Client: What surface does this nanobody cover on its target, the RNA 2',3'-cyclic phosphodiesterase from Candidatus Brocadiales?

Target: MTIRVFIAIEIDSDIKNKLSEYLSKLKRTGADVRWVAPENIHLTLKFIGNIDEEVLTNLNQIINDAASGVRPFSISIGNIGAFPGLKNPRVVYVYVQERGNDLRRIHEKLDKGVERLGIRKESGKYVGHITLGRVKSQRKISKLKNALCSGTDCFFGLEKVTSLSLIQSKLTPRGPIYTRLNNFILN

Starting nanobody: QWQLVESGGGLVQAGGSLRLSCTASGFYFNIDRMGWYRQTAGNEREWVALIFNGGVIKYADSVKGRFTISRDNAKNTVYLQMNSLKPEDTAVYYCTAAELDPEKDILLEYWGQGTPVTVSS

Modelled complex:
């Protein structure tokens, strides 16, 4: 049986609360956006996709190796972005920055480790972000664009990263349901 | 697939000015984040100036007040105006751009080949 999985850092409730306050402002524009539910807010490290459950042991070992020798570290969550851009937003997100290179190194280890599972390496260098919403239509898009442009220089806080999570994604008509399959402590 | 091409580097006397440019091709319009990093001999690359989606600009303390970043979205080009140059500004300057992959939910940063800048005293 196949399952759909990805590797992520789960975000603390204090940061989620600050993001939810900002999202309330954006929701008032009335734009047709599927906003990420607070319980689903996360920082993706590596998307895996559909794998056989028998592969989970290998994947857990890859993640454990990527976490090995990495001490807890801090990330800064702030500044609003949009893909492909603020003038034509399809995805709204917040940037994540770090002073060191721990996120990038973890991603590189994961990227290399999953190659033997048939998952292609990324061609660029990892940069952290948190997706906040996905635009579904152009209804009231001008109000959304105005709100985004006026509020891009925001700071939502510092997060201390202490673990990595393996997360299963199940798509439903009401959106994705995320289940943590495993957790890997940094030390 | 996509490229970043820097230009405008060279040799200049201390106190002088240079204008760097970087043209991106193969990207969507309004690239999320563009910027400049530099690398001195024997050191890691350090950020110099970043211009975010929406126009937010950040400068490293060492260049604030002397360097100005700007972009021309119609040409997919970012500029770095470097004034009051000092010998310690001598470095290879790299253009960077970041773009989200919305299917994989991953943000990736790409780098140009670099353009050398030498500031003599």
């Amino acid at each position: 049986m196949t399952i759909r999985v990805f590797i992520a850092i789960e975000i603390d409730s204090d940061i989620k609360n600050k993001l939810s306050e900002y999202l309330s402002k954006l929701k008032r524009t009335g734009a047709d956006v599927r906003w990420v539910a607070p319980e689903n807010i996360h920082l993706t490290l590596k998307f895996i996709g559909n794998i056989d459950e028998e592969v989970l042991t290998n994947l857990n070992q890859i993640i454990n190796d990527a976490a090995s020798g990495v001490r807890p570290f801090s990330i800064s969550i702030g500044n609003i972005g949009a893909f492909p851009g603020l003038k034509n937003p399809r995805v709204v997100y917040v940037y994540v920055q770090e002073r060191g290179n721990d996120l990038r190194r973890i991603h590189e280890k994961l990227d290399k480790g999953v190659e033997r599972l048939g998952i292609r390496k990324e061609s660029g260098k990892y940069v952290g972000h948190i997706t906040l919403g996905r635009v579904k239509s152009q209804r009231k898009i001008s109000k959304l664009k105005n709100a985004l442009c006026s509020g891009t220089d925001c700071f939502f806080g510092l997060e201390k990263v202490t673990s990595l999570s393996l997360i299963q994604s199940k798509l439903t008509p009401r959106g994705p349901i995320y289940t943590r399959l495993n957790n890997f402590i940094l030390n | 697939q996509w490229q970043l091409v820097e230009s405008g580097g060279g040799l200049v006397q201390a106190g002088g000015s240079l204008r760097l440019s970087c043209t991106a091709s193969g990207f969507y319009f309004n690239i999320d984040r563009m910027g400049w990093y530099r690398q001195t001999a024997g050191n890691e690359r350090e950020w110099v100036a970043l211009i975010f989606n929406g126009g937010v600009i950040k400068y490293a303390d060492s260049v604030k007040g002397r360097f100005t970043i700007s972009r021309d979205n119609a040409k997919n080009t970012v500029y770095l105006q470097m004034n009051s140059l000092k010998p310690e500004d001598t470095a290879v300057y790299y253009c960077t751009a970041a773009e989200l992959d919305p299917e994989k939910d991953i943000l990736l940063e790409y780098w140009g080949q670099g353009t050398p800048v030498t500031v003599s005293s």

Consultant: It lies across strands and adjoining loops that mix aromatic and polar side chains. All structures and outcomes here are computed predictions, not measurements. Numbering is sequential along each chain.

Client: Tell me whether G54N with L107M affects binding.

Consultant: In CDR2, Gly54 grazes target Leu86 and Thr152; in CDR3, Leu107 rests against target Tyr95, Val127 and His129. Predicted binding improves greatly, and both substitutions are kept. Asn54 hydrogen-bonds to target Asn79 and the Ile80 backbone, while Met107 also reaches target Tyr93. Either could explain the gain.

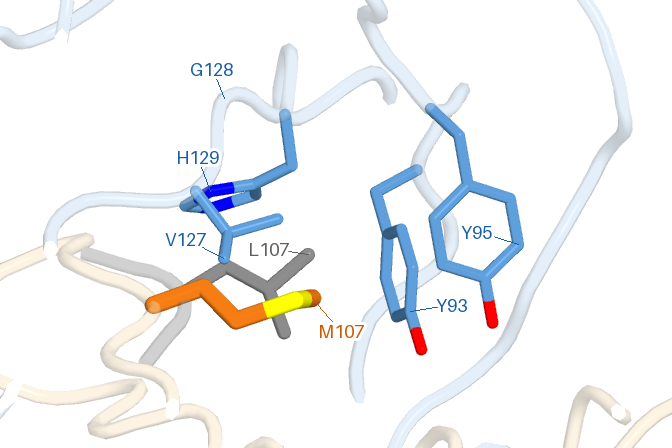
L107M beside target Tyr93, Tyr95, Val127 and His129, with the old side chain gray, the new orange and target residues blue. The close-ups each come from a single predicted structure, whose polar contacts are dashed; a bond that most other predictions lack is treated as absent in the text.

Client: How would you characterise the impact of N30L?

Consultant: Asn30, in CDR1, touches target Pro84. The modelled bound state is about as stable as in the best design so far, so Asn30 stays. Leucine adds target Phe83, but hydrogen bonds lost from CDR2 may offset that.

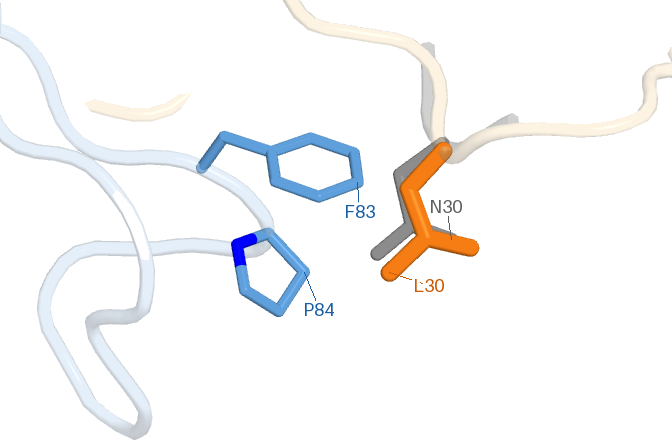
N30L beside target Phe83 and Pro84.

Client: If we swap in D32Q, does the binder hold on differently?

Consultant: Asp32, in CDR1, hydrogen-bonds to target Tyr93 and Tyr95. The mutant is predicted to hold on better and is carried forward. Glutamine bonds to both tyrosines, Tyr95 through its own backbone, and reaches target Phe83 and the Pro84 backbone. A longer, neutral side chain probably suits this aromatic patch.

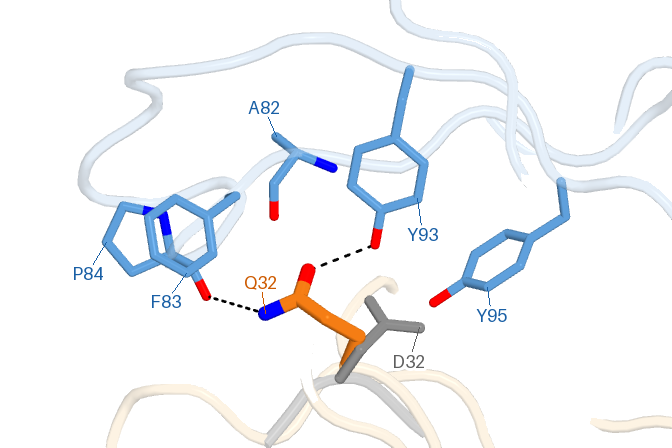
D32Q among target Phe83, Pro84, Tyr93 and Tyr95.

Client: Should D105T be adopted or avoided?

Consultant: Asp105, in CDR3, hydrogen-bonds to target Thr44, His129 and Thr131. Predicted binding drops sharply, so avoid it. No reliable pose emerges; presumably threonine cannot replace the carboxylate's bonding network.

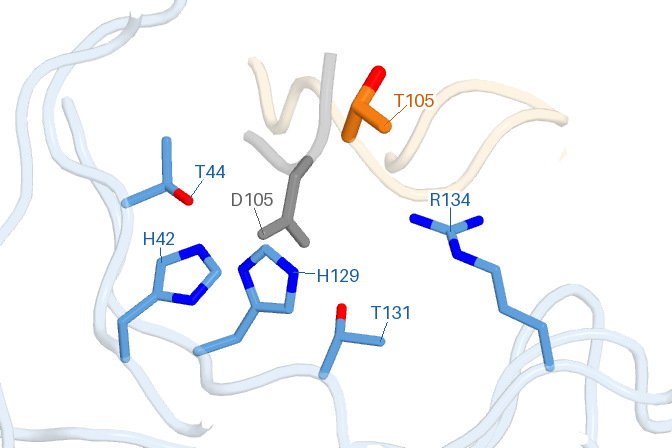
D105T laid onto the earlier pose, near target Thr44, His129 and Thr131.

Client: Does N53L with Y110H affect binding?

Consultant: CDR2's Asn53 hydrogen-bonds to the target's Pro84 backbone, and CDR3's Tyr110 lies against target Ser123 and Gly124. Computed binding weakens, so neither is kept. Leucine touches target Gly85 but loses the bond, and histidine only skims its neighbours. Either loss could matter.

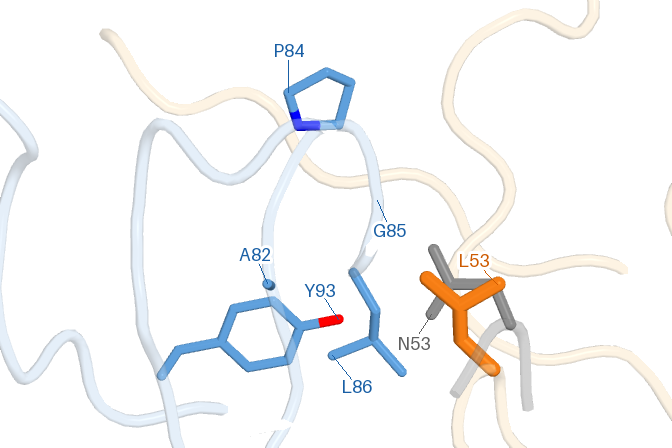
N53L beside target Pro84 and Gly85.

Client: What does P102E do to the bound state?

Consultant: Pro102, in CDR3, touches target Phe83, and its backbone bonds to target Arg134. The modelled complex is strongly destabilised, so proline stays. Glutamate forms a salt bridge with target Arg90, but the backbone bond disappears and binder Ile106 leaves target Thr44 and Leu45, suggesting a shifted loop.

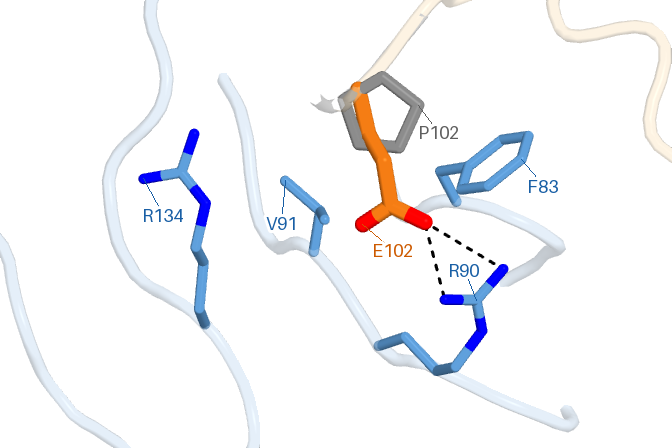
P102E among target Phe83, Arg90, Val91 and Arg134.

Client: With N30A, does the binder hold on differently?

Consultant: In the best design so far, Asn30 touches target Phe83. The prediction is a better hold, so alanine is kept. It meets both Phe83 and Pro84. Leucine does too, without benefit in an earlier background, so alanine's small size may help.

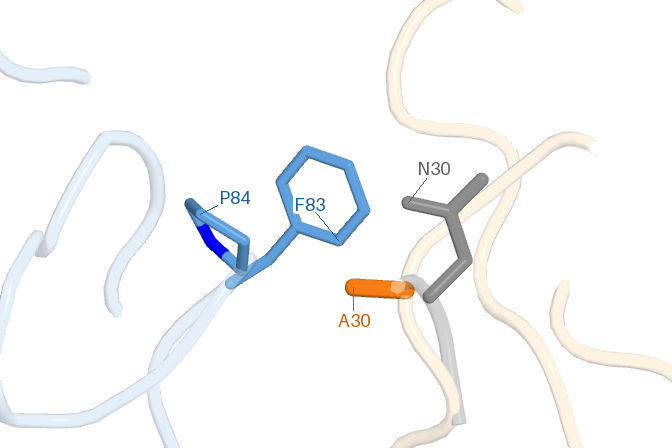
N30A beside target Phe83 and Pro84.

Client: Should we take or avoid L100W with D105T?

Consultant: CDR3's Leu100 nestles against target Phe83, Tyr93 and His129, while Asp105 makes its hydrogen bonds. Expected binding falls steeply, so avoid the pair. There is no dependable pose, but D105T does that alone, leaving tryptophan's effect unknown.

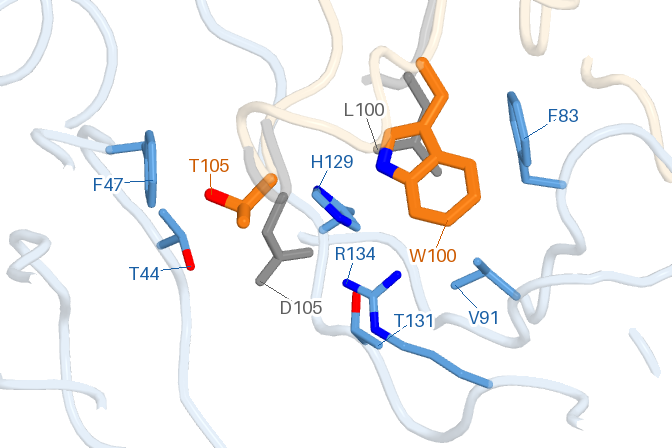
L100W and D105T laid onto the earlier pose, near target Thr44, Phe83 and His129.

Client: Tell me whether Q32F with N54V changes binding.

Consultant: Gln32 bonds to target Pro84, Tyr93 and Tyr95, and Asn54 to target Asn79 and Ile80. Predicted binding weakens greatly, and both are discarded. Phenylalanine finds no stable contact, while valine offers only packing, around target Gly81 and Leu86. Lost hydrogen bonds are the likely cost, though each position's share is unclear.

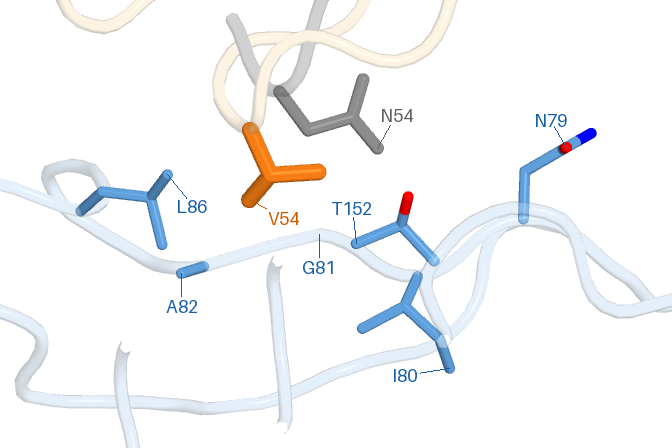
N54V among target Asn79, Ile80, Gly81 and Leu86.

Client: How would you characterise F29Q?

Consultant: Phe29, in CDR1, leans on target Phe83. The computed stability is essentially unaltered, so Phe29 remains. Glutamine touches Phe83 too, suggesting that a ring is optional here.

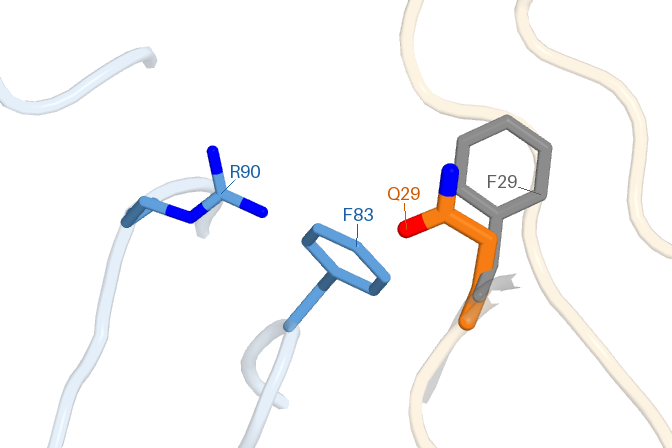
F29Q near target Phe83 and Arg90.

Client: If we swap in F52S and M107E, does the hold change?

Consultant: CDR2's Phe52 touches target Tyr95; Met107 spans target Tyr93, Tyr95, Val127 and His129. The mutant is predicted to lose much of its hold and is dropped. Serine scarcely reaches Tyr95, and glutamate loses both tyrosines. Stripping nonpolar cover from these rings probably hurts, as may the added charge.

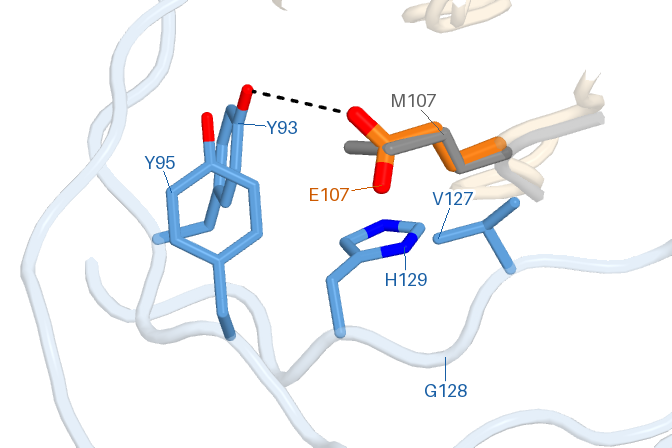
M107E among target Tyr93, Tyr95, Val127 and His129.

Client: Is L100F one to use or avoid?

Consultant: Leu100 contacts target Phe83, Tyr93 and His129. The substitution is predicted to be neutral, so leucine stays. Phenylalanine exchanges Tyr93 for target Val91, apparently an even hydrophobic trade.

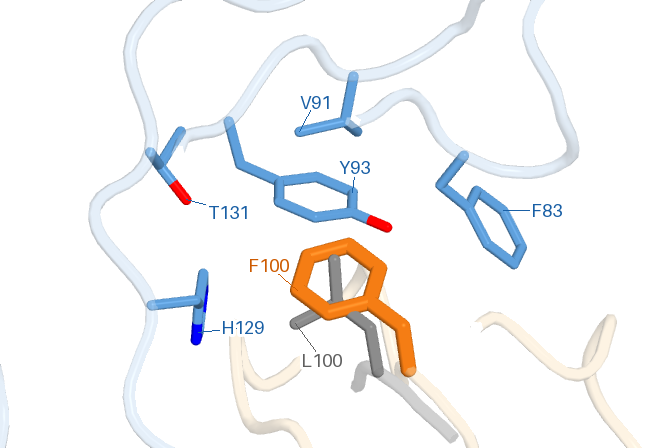
L100F among target Phe83, Val91, Tyr93 and His129.

Client: Does D105S affect binding?

Consultant: Asp105 links target Thr44, His129 and Thr131. Modelled binding weakens severely, so aspartate stays. As with threonine, no trustworthy pose results, suggesting that a hydroxyl lacks the necessary charge or reach.

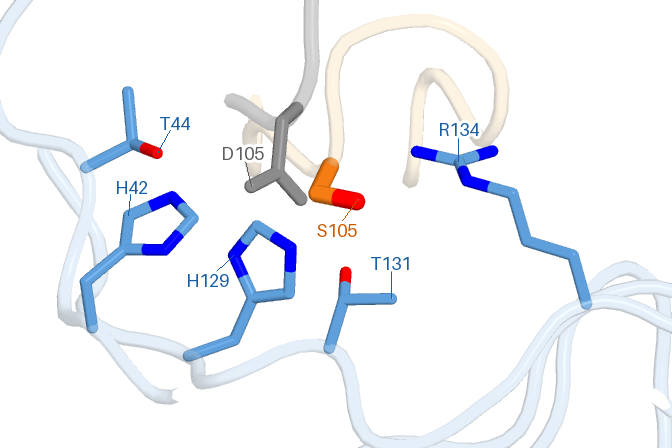
D105S laid onto the earlier pose, near target Thr44, His129 and Thr131.

Client: What is the impact of R33M on the bound state?

Consultant: CDR1's Arg33 touches target Val127 and sits near target Arg104, another positive charge. Predicted stability is about the same, so arginine remains. Methionine keeps the Val127 contact and removes the charge, which suggests that the repulsion costs little.

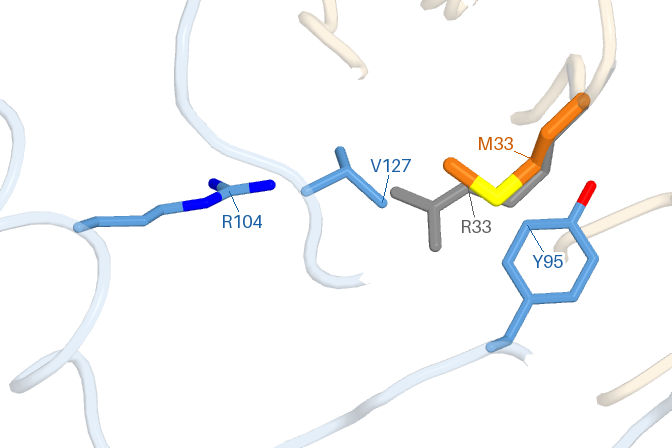
R33M near target Tyr95, Arg104 and Val127.

Client: Does the binder hold differently with I106A and M107G?

Consultant: CDR3's Ile106 fits against target Thr44, Leu45 and Tyr126, while Met107 covers the patch around target Tyr95. The computed hold is far weaker, and neither is kept. Position 107 retains its backbone bond to target Val127, but side-chain packing largely vanishes and binder Asp105 loses bonds. Together, these side chains probably brace the loop.

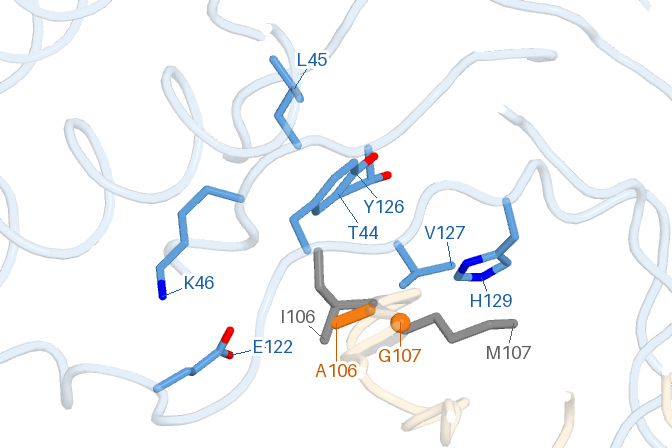
I106A and M107G among target Thr44, Leu45, Tyr126 and Val127.

Client: Should P102Y with Y110V be adopted or avoided?

Consultant: Pro102 meets target Phe83 and Arg134; Tyr110 meets target Ser123 and Gly124. Predicted binding drops, so avoid the pair. Tyr102 preserves proline's contacts, but Val110 only brushes Ser123, and CDR1 loses some packing against Phe83. Either substitution could be responsible.

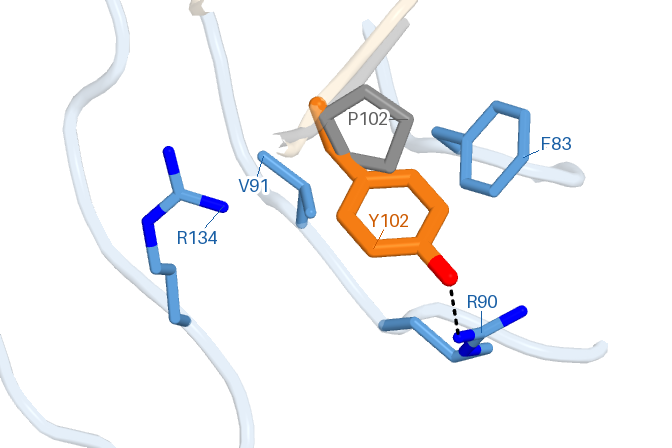
P102Y among target Phe83, Val91 and Arg134.

Client: Which design comes out best overall?

Consultant: The one carrying N30A, D32Q, G54N and L107M, which has a confidently modelled interface and far better predicted binding than the start.

Its sequence: QWQLVESGGGLVQAGGSLRLSCTASGFYFAIQRMGWYRQTAGNEREWVALIFNNGVIKYADSVKGRFTISRDNAKNTVYLQMNSLKPEDTAVYYCTAAELDPEKDIMLEYWGQGTPVTVSS

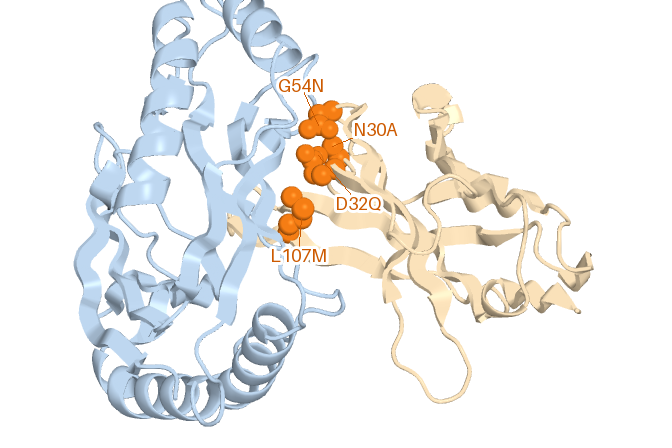
The final complex, with the target pale blue, the binder pale orange and side chains that differ from the start as orange spheres.

Client: So what does this target want from a binder?

Consultant: In CDR3, the predictions favor Asp105 bonding to target Thr44, His129 and Thr131, with proline at 102. They also favor substantial hydrophobic side chains: leucine or phenylalanine at 100 and, judging from paired substitutions, Ile106 and Met107. In CDR1, they favor a small alanine at 30 and neutral glutamine at 32, beside target Phe83. Support for hydrogen-bonding Asn53 and Asn54, and for aromatic Phe52 and Tyr110, comes only from pairs. Binder positions 29 and 33 appear tolerant.

The predictions argue against serine or threonine at 105, glutamate at 102, shrinking 106 and 107 together, and combinations that uncover the target's tyrosines or replace hydrogen-bonding amides with nonpolar side chains.